Interviewer: The starting design is an antibody Fv with these chains: VH: QVQLVQSGAEVKKPGASVKVSCKASGYTFANYAIHWVRQAPGQGLEWMGYIHPKYGRTKYNEKFKGKATMTSDTSASTAYMELSSLRSDDTAVYYCARLALGPNSEEYWGQGTTVTVSS VL: DIVMTQSPSTLSASVGDRVTITCKASQSVADFLAWYQQKPGKAPKLLISDATNLQSGVPSRFSGSGSGTEFTLTISSLQPDDFATYFCQQYYSYPLTFGQGTKLEIK

Its target is a bacterial 4a-hydroxytetrahydrobiopterin dehydratase: MDKLTEEQINESMSSLPGWKHESGSIKKVFKTSSYPASMGFVTAIGGYCQKRNHHPDYILMKFKEVEVSFSTHSAGGITENDIEIARDLEKIPI

Co-folded model of the target and the binder:
């Protein structure tokens, strides 16, 4: 999967609310209603990532927040895989 | 210079349908999502949904599912929104826009299309 | 859906006044908050993105502040061109939602 140019990232993100492009990754902080909701959300993220065989740089779970970061290390930047997993995560109810 | 130019005002009877067009120029149309926003007379703004022409991807506000259908024609650089089974409370100005949701993005709005539904 | 509530709904002020419009979100939207100006018969104009980022071509008398659930638009010294309706809008998550608007009228 080829590294996206800055313009391509901007184009893809024109339909991704609440995501930031920082330090070669795309990131979002998801707010949840409770600690169990955060745990459930982390589990759902894991399922989507495993299905796509594409995993985050990290998942940081706090009490009512889950931060995710995606990049493609083999490409040295952001690829379509990162964009598509971000879109999958937006489908998860929280 | 980016422009979004919408089709002209429409007057319709209840039960009819209308298709509003939004023609883009000054950028690669296929590459950016087009969002639709409505404003009833004297009211605030409501986001209706978007279409991303390159991927054919749509997302609708649940309020407008079954009412609005968003399509695009990349060869004509034009986005469309069709409203079906019109009612008087569908009377509004409908805007298309390229919203600045991503980093370093600029935002552009069409001039609006007034749709009036009356018997 | 994230509900955006503006106050006041209508504000009367004179040229030269400092005015403040407040926007509250029903849950945190972090910094994903925009402010728009709309004049009668015209499309909305983006003034501020990311809660505080003034858009190119927007006069420096406009400023935004806040994060999370409470946000403020300030006009430091009103000019005749500023009498309009102002909307906040969150873009943290779908559906995108707007505040109900604040009409700024000449006193």
């Amino acid at each position: 999967m080829d590294k996206l140019t800055e313009e391509q990232i901007n184009e893809s993100m024109s339909s991704l609310p609440g995501w930031k492009h920082e330090s070669g990754s795309i990131k979002k902080v998801f707010k949840t209603s409770s600690y169990p909701a955060s745990m459930g959300f982390v589990t759902a993220i894991g399922g989507y990532c495993q299905k796509r065989n594409h995993h985050p740089d990290y998942i940081l779970m706090k009490f009512k927040e889950v931060e995710v970061s995606f990049s493609t290390h083999s490409a040295g930047g952001i690829t379509e895989n990162d964009i598509e997993i971000a879109r999958d995560l937006e489908k998860i109810p929280i | 210079q980016v422009q979004l130019v919408q089709s002209g005002a429409e007057v319709k009877k209840p039960g009819a349908s209308v298709k509003v067009s939004c023609k883009a120029s000054g950028y690669t149309f296929a590459n950016y999502a087009i969002h639709w926003v409505r404003q009833a007379p004297g009211q605030g703004l409501e986001w209706m949904g978007y279409i991303h022409p390159k991927y054919g991807r749509t997302k609708y506000n649940e309020k407008f599912k079954g009412k609005a259908t968003m399509t695009s024609d990349t060869s004509a650089s034009t986005a469309y929104m069709e409203l079906s089974s019109l009612r008087s409370d569908d009377t509004a100005v409908y805007y298309c826009a390229r919203l600045a949701l991503g980093p370093n993005s600029e935002e552009y709005w069409g001039q609006g299309t007034t749709v009036t539904v009356s018997s | 859906d994230i509900v955006m509530t503006q106050s006041p709904s209508t504000l009367s002020a004179s040229v030269g006044d400092r005015v403040t419009i407040t926007c509250k979100a029903s849950q945190s939207v972090a910094d994903f908050l925009a402010w728009y100006q709309q004049k009668p018969g015209k499309a909305p104009k983006l003034l501020i993105s990311d809660a505080t980022n003034l858009q190119s071509g927007v006069p420096s008398r406009f400023s935004g502040s806040g994060s999370g659930t409470e946000f403020t638009l300030t006009i430091s010294s009103l000019q005749p061109d500023d009498f309009a309706t102002y909307f906040c809008q969150q873009y943290y998550s779908y559906p995108l939602t707007f505040g109900q608007g604040t009409k700024l009228e000449i006193k």

How does it sit?

Designer: Every structure and binding outcome here is predicted, not measured. Numbering is sequential along each chain; HC and LC mark the antibody's heavy and light chains, and unmarked residues are the target's. The HC loops cover the helix around Glu11 and the loop at Ser14 and Ser15, reaching across to Arg87. The LC lies over Pro17 to Lys20 and the strand from Lys28 to Lys31.

Interviewer: HC Arg57, in CDR-H2, forms a salt bridge with Glu84 and rests against Arg87. Is HC Arg57→Glu a help, a hindrance, or neither?

Designer: A large predicted help, and it gives us a new working design. The glutamate pairs with Arg87 and Lys91, while HC Lys54 gains a salt bridge to Glu80. Turning repulsion from Arg87 into attraction probably outweighs losing Glu84.

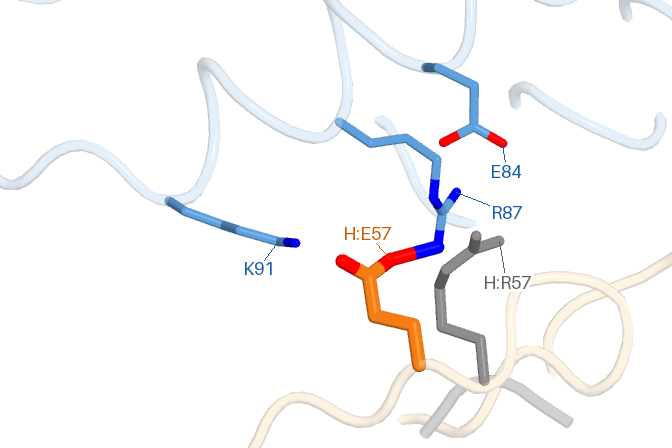
HC Arg57→Glu, with the old side chain gray, the new one orange, and target Glu84, Arg87 and Lys91 blue. In every panel, a dashed line is a polar contact in that particular model; the text follows the consensus of the predictions, so the two can differ.

Interviewer: HC Gly102, in CDR-H3, has no steady contact. Would HC Gly102→Leu bind less well than the working design?

Designer: No, about as well by prediction, so glycine stays. Leucine lies against Asn10 and Met13, but the bridge to Lys91 goes. Extra contact need not bring a net gain.

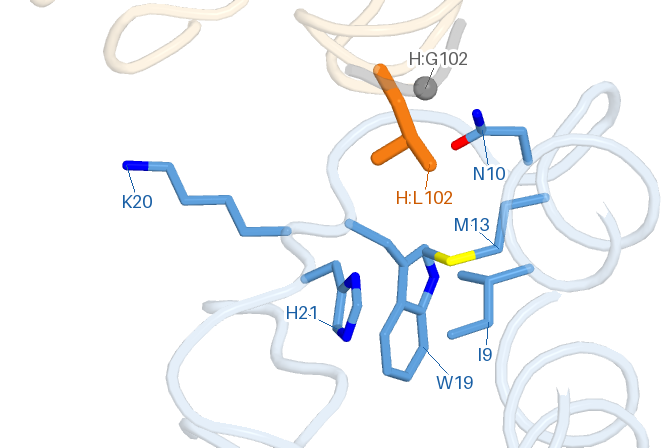
HC Gly102→Leu near target Asn10, Met13 and Lys20.

Interviewer: Next door, HC Leu101 covers Ser14 and Ser15. Is HC Leu101→Trp an improvement?

Designer: No; modelled binding is neither better nor worse, and leucine remains. The larger ring also reaches Leu16 and Pro17, while the Lys91 bridge drops out. This loop seems to accommodate bulk without rewarding it.

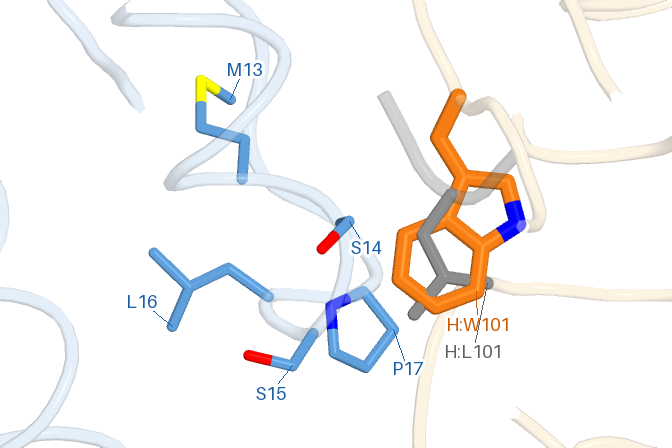
HC Leu101→Trp beside target Met13 through Pro17.

Interviewer: HC Tyr32 touches Glu11. HC Tyr55 hydrogen-bonds to Ser12 and Glu80 and leans on Ile83, Glu84 and Arg87. Your verdict on HC Tyr32→His/Tyr55→Glu?

Designer: A severe hindrance in the prediction, so neither is kept. No reliable pose emerges. Replacing a broad ring with an acid near Glu80 and Glu84 could cost packing and add repulsion, but either mutation may contribute.

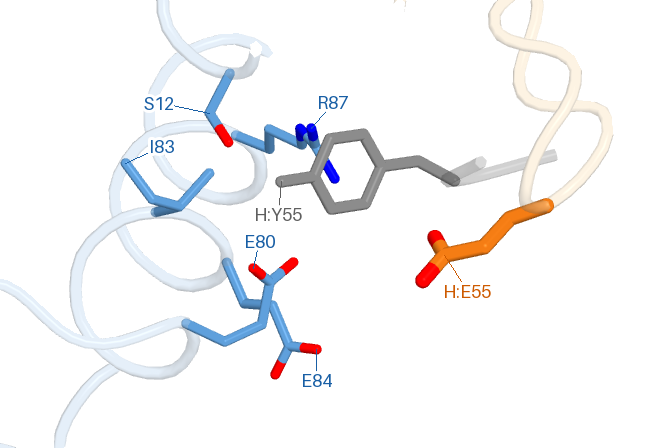
HC Tyr55→Glu with target Ser12, Glu80, Ile83, Glu84 and Arg87.

Interviewer: LC Ser93, in CDR-L3, only grazes Pro17 and Lys28. Would LC Ser93→Val bind less well?

Designer: No, it is expected to bind better, and it joins the working design. Valine grazes the same residues. Elsewhere, HC His52 gains a hydrogen bond to the Glu11 backbone and the Lys91 bridge is lost. The contacts don't clearly explain the gain.

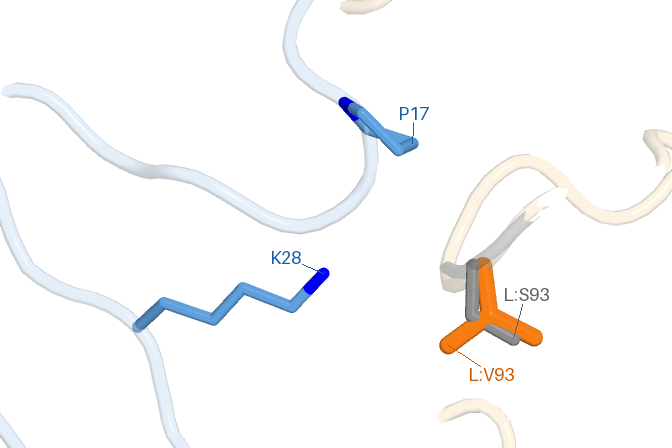
LC Ser93→Val beside target Pro17 and Lys28.

Interviewer: LC Tyr94 hydrogen-bonds to the Ser15 backbone and lies against Pro17. Does LC Tyr94→Asp improve binding?

Designer: No, it is a predicted regression, so tyrosine stays. Aspartate loses that bond and scarcely reaches Pro17. Although HC Tyr50 picks up a bond to the same backbone, a short acid probably cannot replace an aromatic ring against proline.

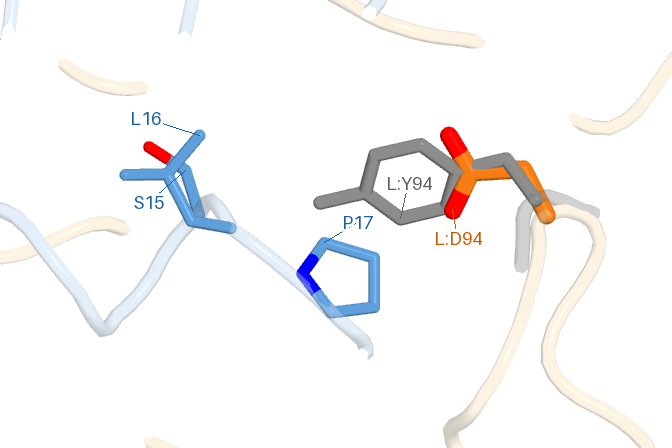
LC Tyr94→Asp with target Ser15, Leu16 and Pro17.

Interviewer: Neither HC Gly102 nor LC Ala30, in CDR-L1, holds a steady contact. Does HC Gly102→Leu/LC Ala30→Leu help, hinder, or neither?

Designer: It helps predicted binding, and both mutations carry forward. HC Leu102 meets Met13 and Lys20, LC Leu30 meets Val29, and HC Leu101 now touches Leu16. Added nonpolar packing is a plausible reason. The HC mutation made no difference earlier, which points toward LC Leu30, though this round doesn't isolate it.

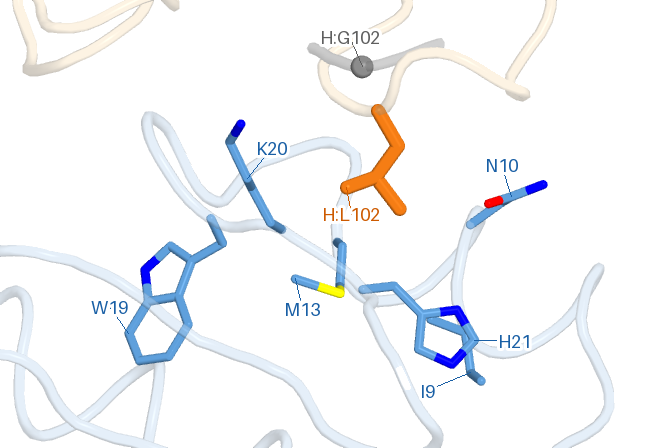
HC Gly102→Leu among target Met13, Trp19 and Lys20.

Interviewer: HC Ala33 nestles against Ser14 and Ser15, its backbone hydrogen-bonding to Ser14. LC Tyr91 bonds backbone to backbone with Gly18. Would HC Ala33→Met/LC Tyr91→Glu bind less well?

Designer: Yes, far less well by prediction, and both are dropped. The model cannot place the antibody with confidence. Methionine may crowd a close fit, or glutamate may unsettle CDR-L3; their effects can't be separated.

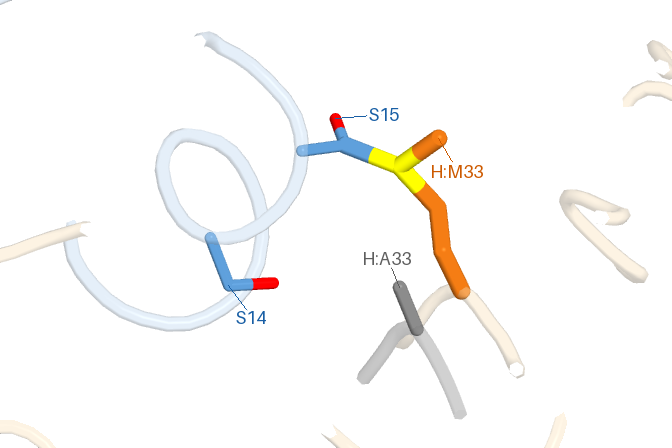
HC Ala33→Met beside target Ser14 and Ser15.

Interviewer: HC Tyr50, in CDR-H2, rests on Ser15. Is HC Tyr50→Arg an improvement?

Designer: No, a computed regression, so it is set aside. Arginine still touches Ser15, but LC Tyr94 loses its packing there and HC Leu101 leaves Leu16. A charged group may disturb this closely packed patch.

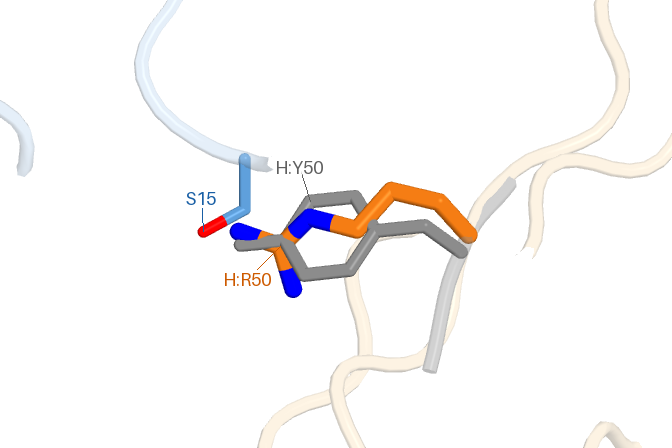
HC Tyr50→Arg next to target Ser15.

Interviewer: HC Ser105, in CDR-H3, sits against Asn10. What is your verdict on HC Ser105→Thr?

Designer: Neither help nor hindrance in the model, so serine stays. Threonine keeps that contact, while the nearby HC leucines lose Leu16 and Lys20. Its extra methyl group appears to offer little.

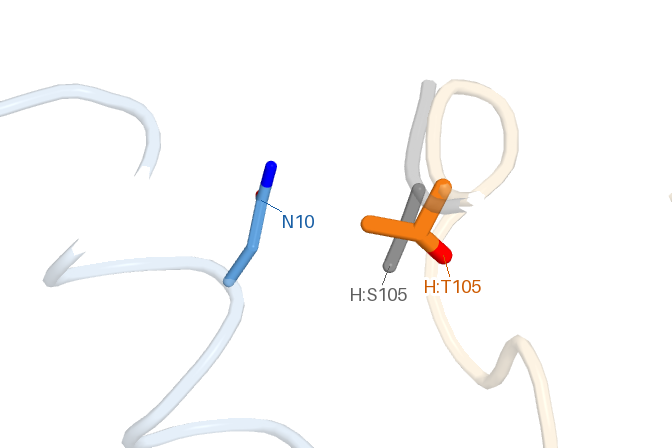
HC Ser105→Thr next to target Asn10.

Interviewer: HC His35, in CDR-H1, hydrogen-bonds to the Ser14 backbone. Would HC His35→Glu weaken binding?

Designer: Yes, predicted binding is far weaker, and histidine is retained. Glutamate hardly reaches Ser14, and the bonds from HC Tyr32 to Glu7 and HC His52 to Glu11 also vanish. Histidine can donate a hydrogen bond to a backbone carbonyl, which charged glutamate cannot, and that anchor probably steadies its neighbours.

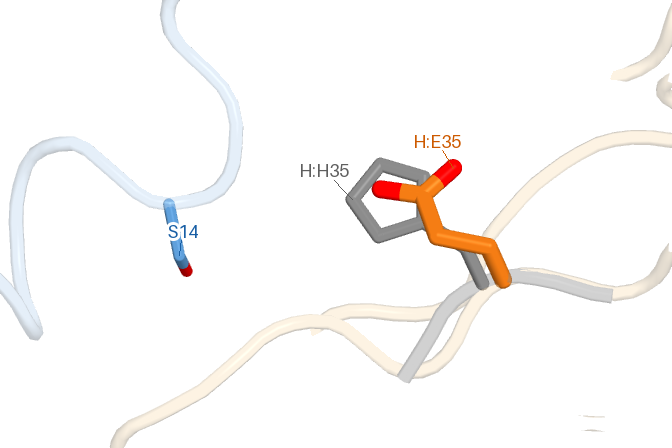
HC His35→Glu beside target Ser14.

Interviewer: Back to HC Tyr50, against Ser15. Does HC Tyr50→Leu represent an improvement?

Designer: No; computed binding is about the same, and the working design stands. Leucine keeps the contact, and HC His52 and HC Glu57 also engage Ser15. Given the arginine result, this position seems to suit uncharged packing without requiring a ring.

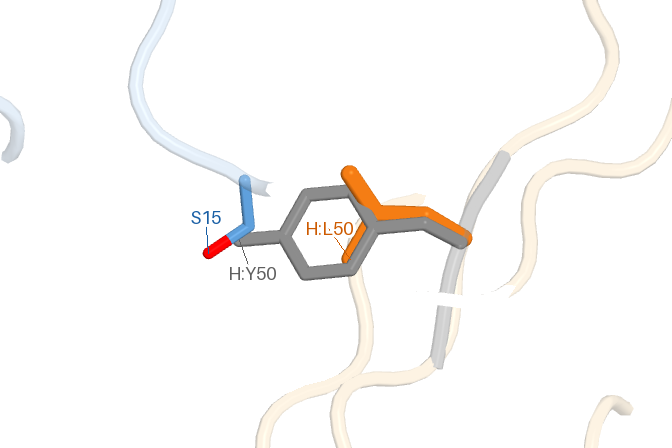
HC Tyr50→Leu next to target Ser15.

Interviewer: HC Asn104 hydrogen-bonds to Glu6, and LC Phe32 spans Gly18, Trp19 and Lys20. Is HC Asn104→Asp/LC Phe32→Leu a help, a hindrance, or neither?

Designer: A large predicted hindrance, so the pair is discarded. Aspartate holds no steady contact, perhaps repelled by Glu6, and leucine reaches only Gly18. Either loss could matter.

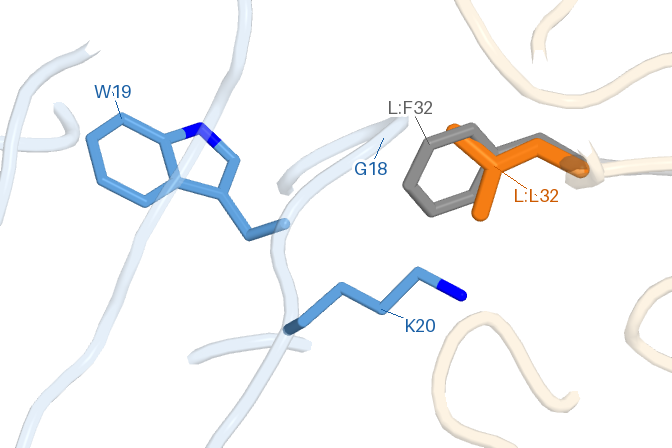
LC Phe32→Leu with target Gly18, Trp19 and Lys20.

Interviewer: LC Phe32 covers that stretch, while LC Tyr94 holds Ser15 and Pro17. Would LC Phe32→Ala/Tyr94→Glu bind less well?

Designer: Yes, much less well in the model, so both rings stay. Alanine only brushes Lys20, and glutamate keeps Pro17 but loses Ser15. A new salt bridge from LC Asp50 to Lys20 doesn't compensate. Lost aromatic surface is the likely cause, though each ring's share is unknown.

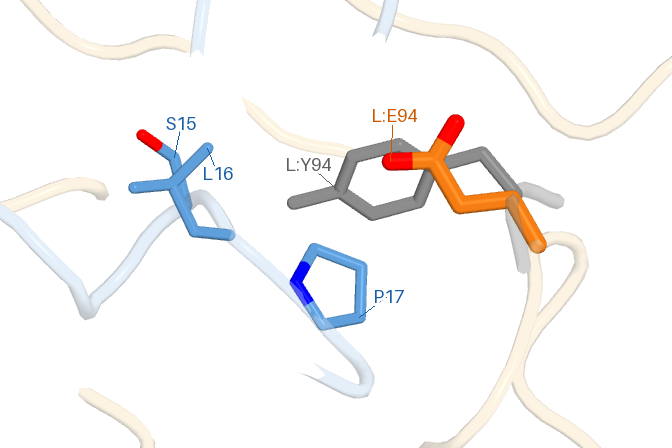
LC Tyr94→Glu with target Ser15, Leu16 and Pro17.

Interviewer: HC Leu102 lies against Met13 and Lys20. Is HC Leu102→Ser an improvement?

Designer: No; expected binding is neither better nor worse, and leucine remains. Serine keeps Met13 and trades Lys20 for a hydrogen bond to Asn10. The position seems tolerant, again suggesting that LC Leu30 matters more in the earlier pair.

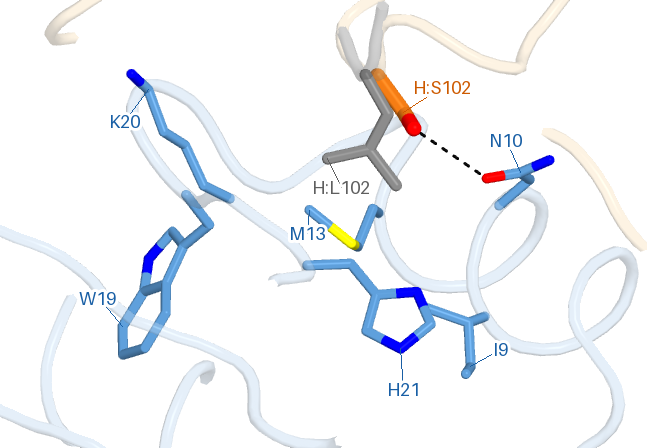
HC Leu102→Ser near target Asn10, Met13 and Lys20.

Interviewer: Which variant ranks highest overall?

Designer: The one carrying HC Arg57→Glu/Gly102→Leu and LC Ala30→Leu/Ser93→Val. It is predicted to bind far better than the start, with a confidently modelled interface. Its chains are: VH: QVQLVQSGAEVKKPGASVKVSCKASGYTFANYAIHWVRQAPGQGLEWMGYIHPKYGETKYNEKFKGKATMTSDTSASTAYMELSSLRSDDTAVYYCARLALLPNSEEYWGQGTTVTVSS VL: DIVMTQSPSTLSASVGDRVTITCKASQSVLDFLAWYQQKPGKAPKLLISDATNLQSGVPSRFSGSGSGTEFTLTISSLQPDDFATYFCQQYYVYPLTFGQGTKLEIK

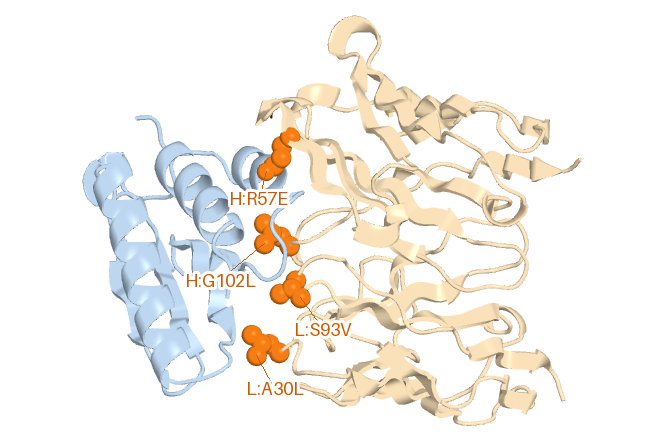
The final complex, with the target pale blue, the antibody pale orange, and side chains that differ from the start as orange spheres.

Interviewer: What does this target want from a binder?

Designer: The predictions favor hydrogen bonds along the loop from Ser14 to Gly18, especially from a donor such as HC His35, with LC Tyr94 supplying both a bond and a ring against Pro17. They favor an acid at HC 57 facing Arg87, uncharged packing at HC 50, probably leucine at LC 30 against Val29, and, for unclear reasons, valine at LC 93.

Paired mutations suggest, less firmly, keeping rings at HC 32, HC 55, LC 32 and LC 91, a small residue at HC 33, and a neutral amide at HC 104. HC 101, 102 and 105 tolerate the substitutions tried. The predictions argue against arginine at HC 50 or 57, and against acids at HC 35 or LC 94, where the antibody grips the target's backbone.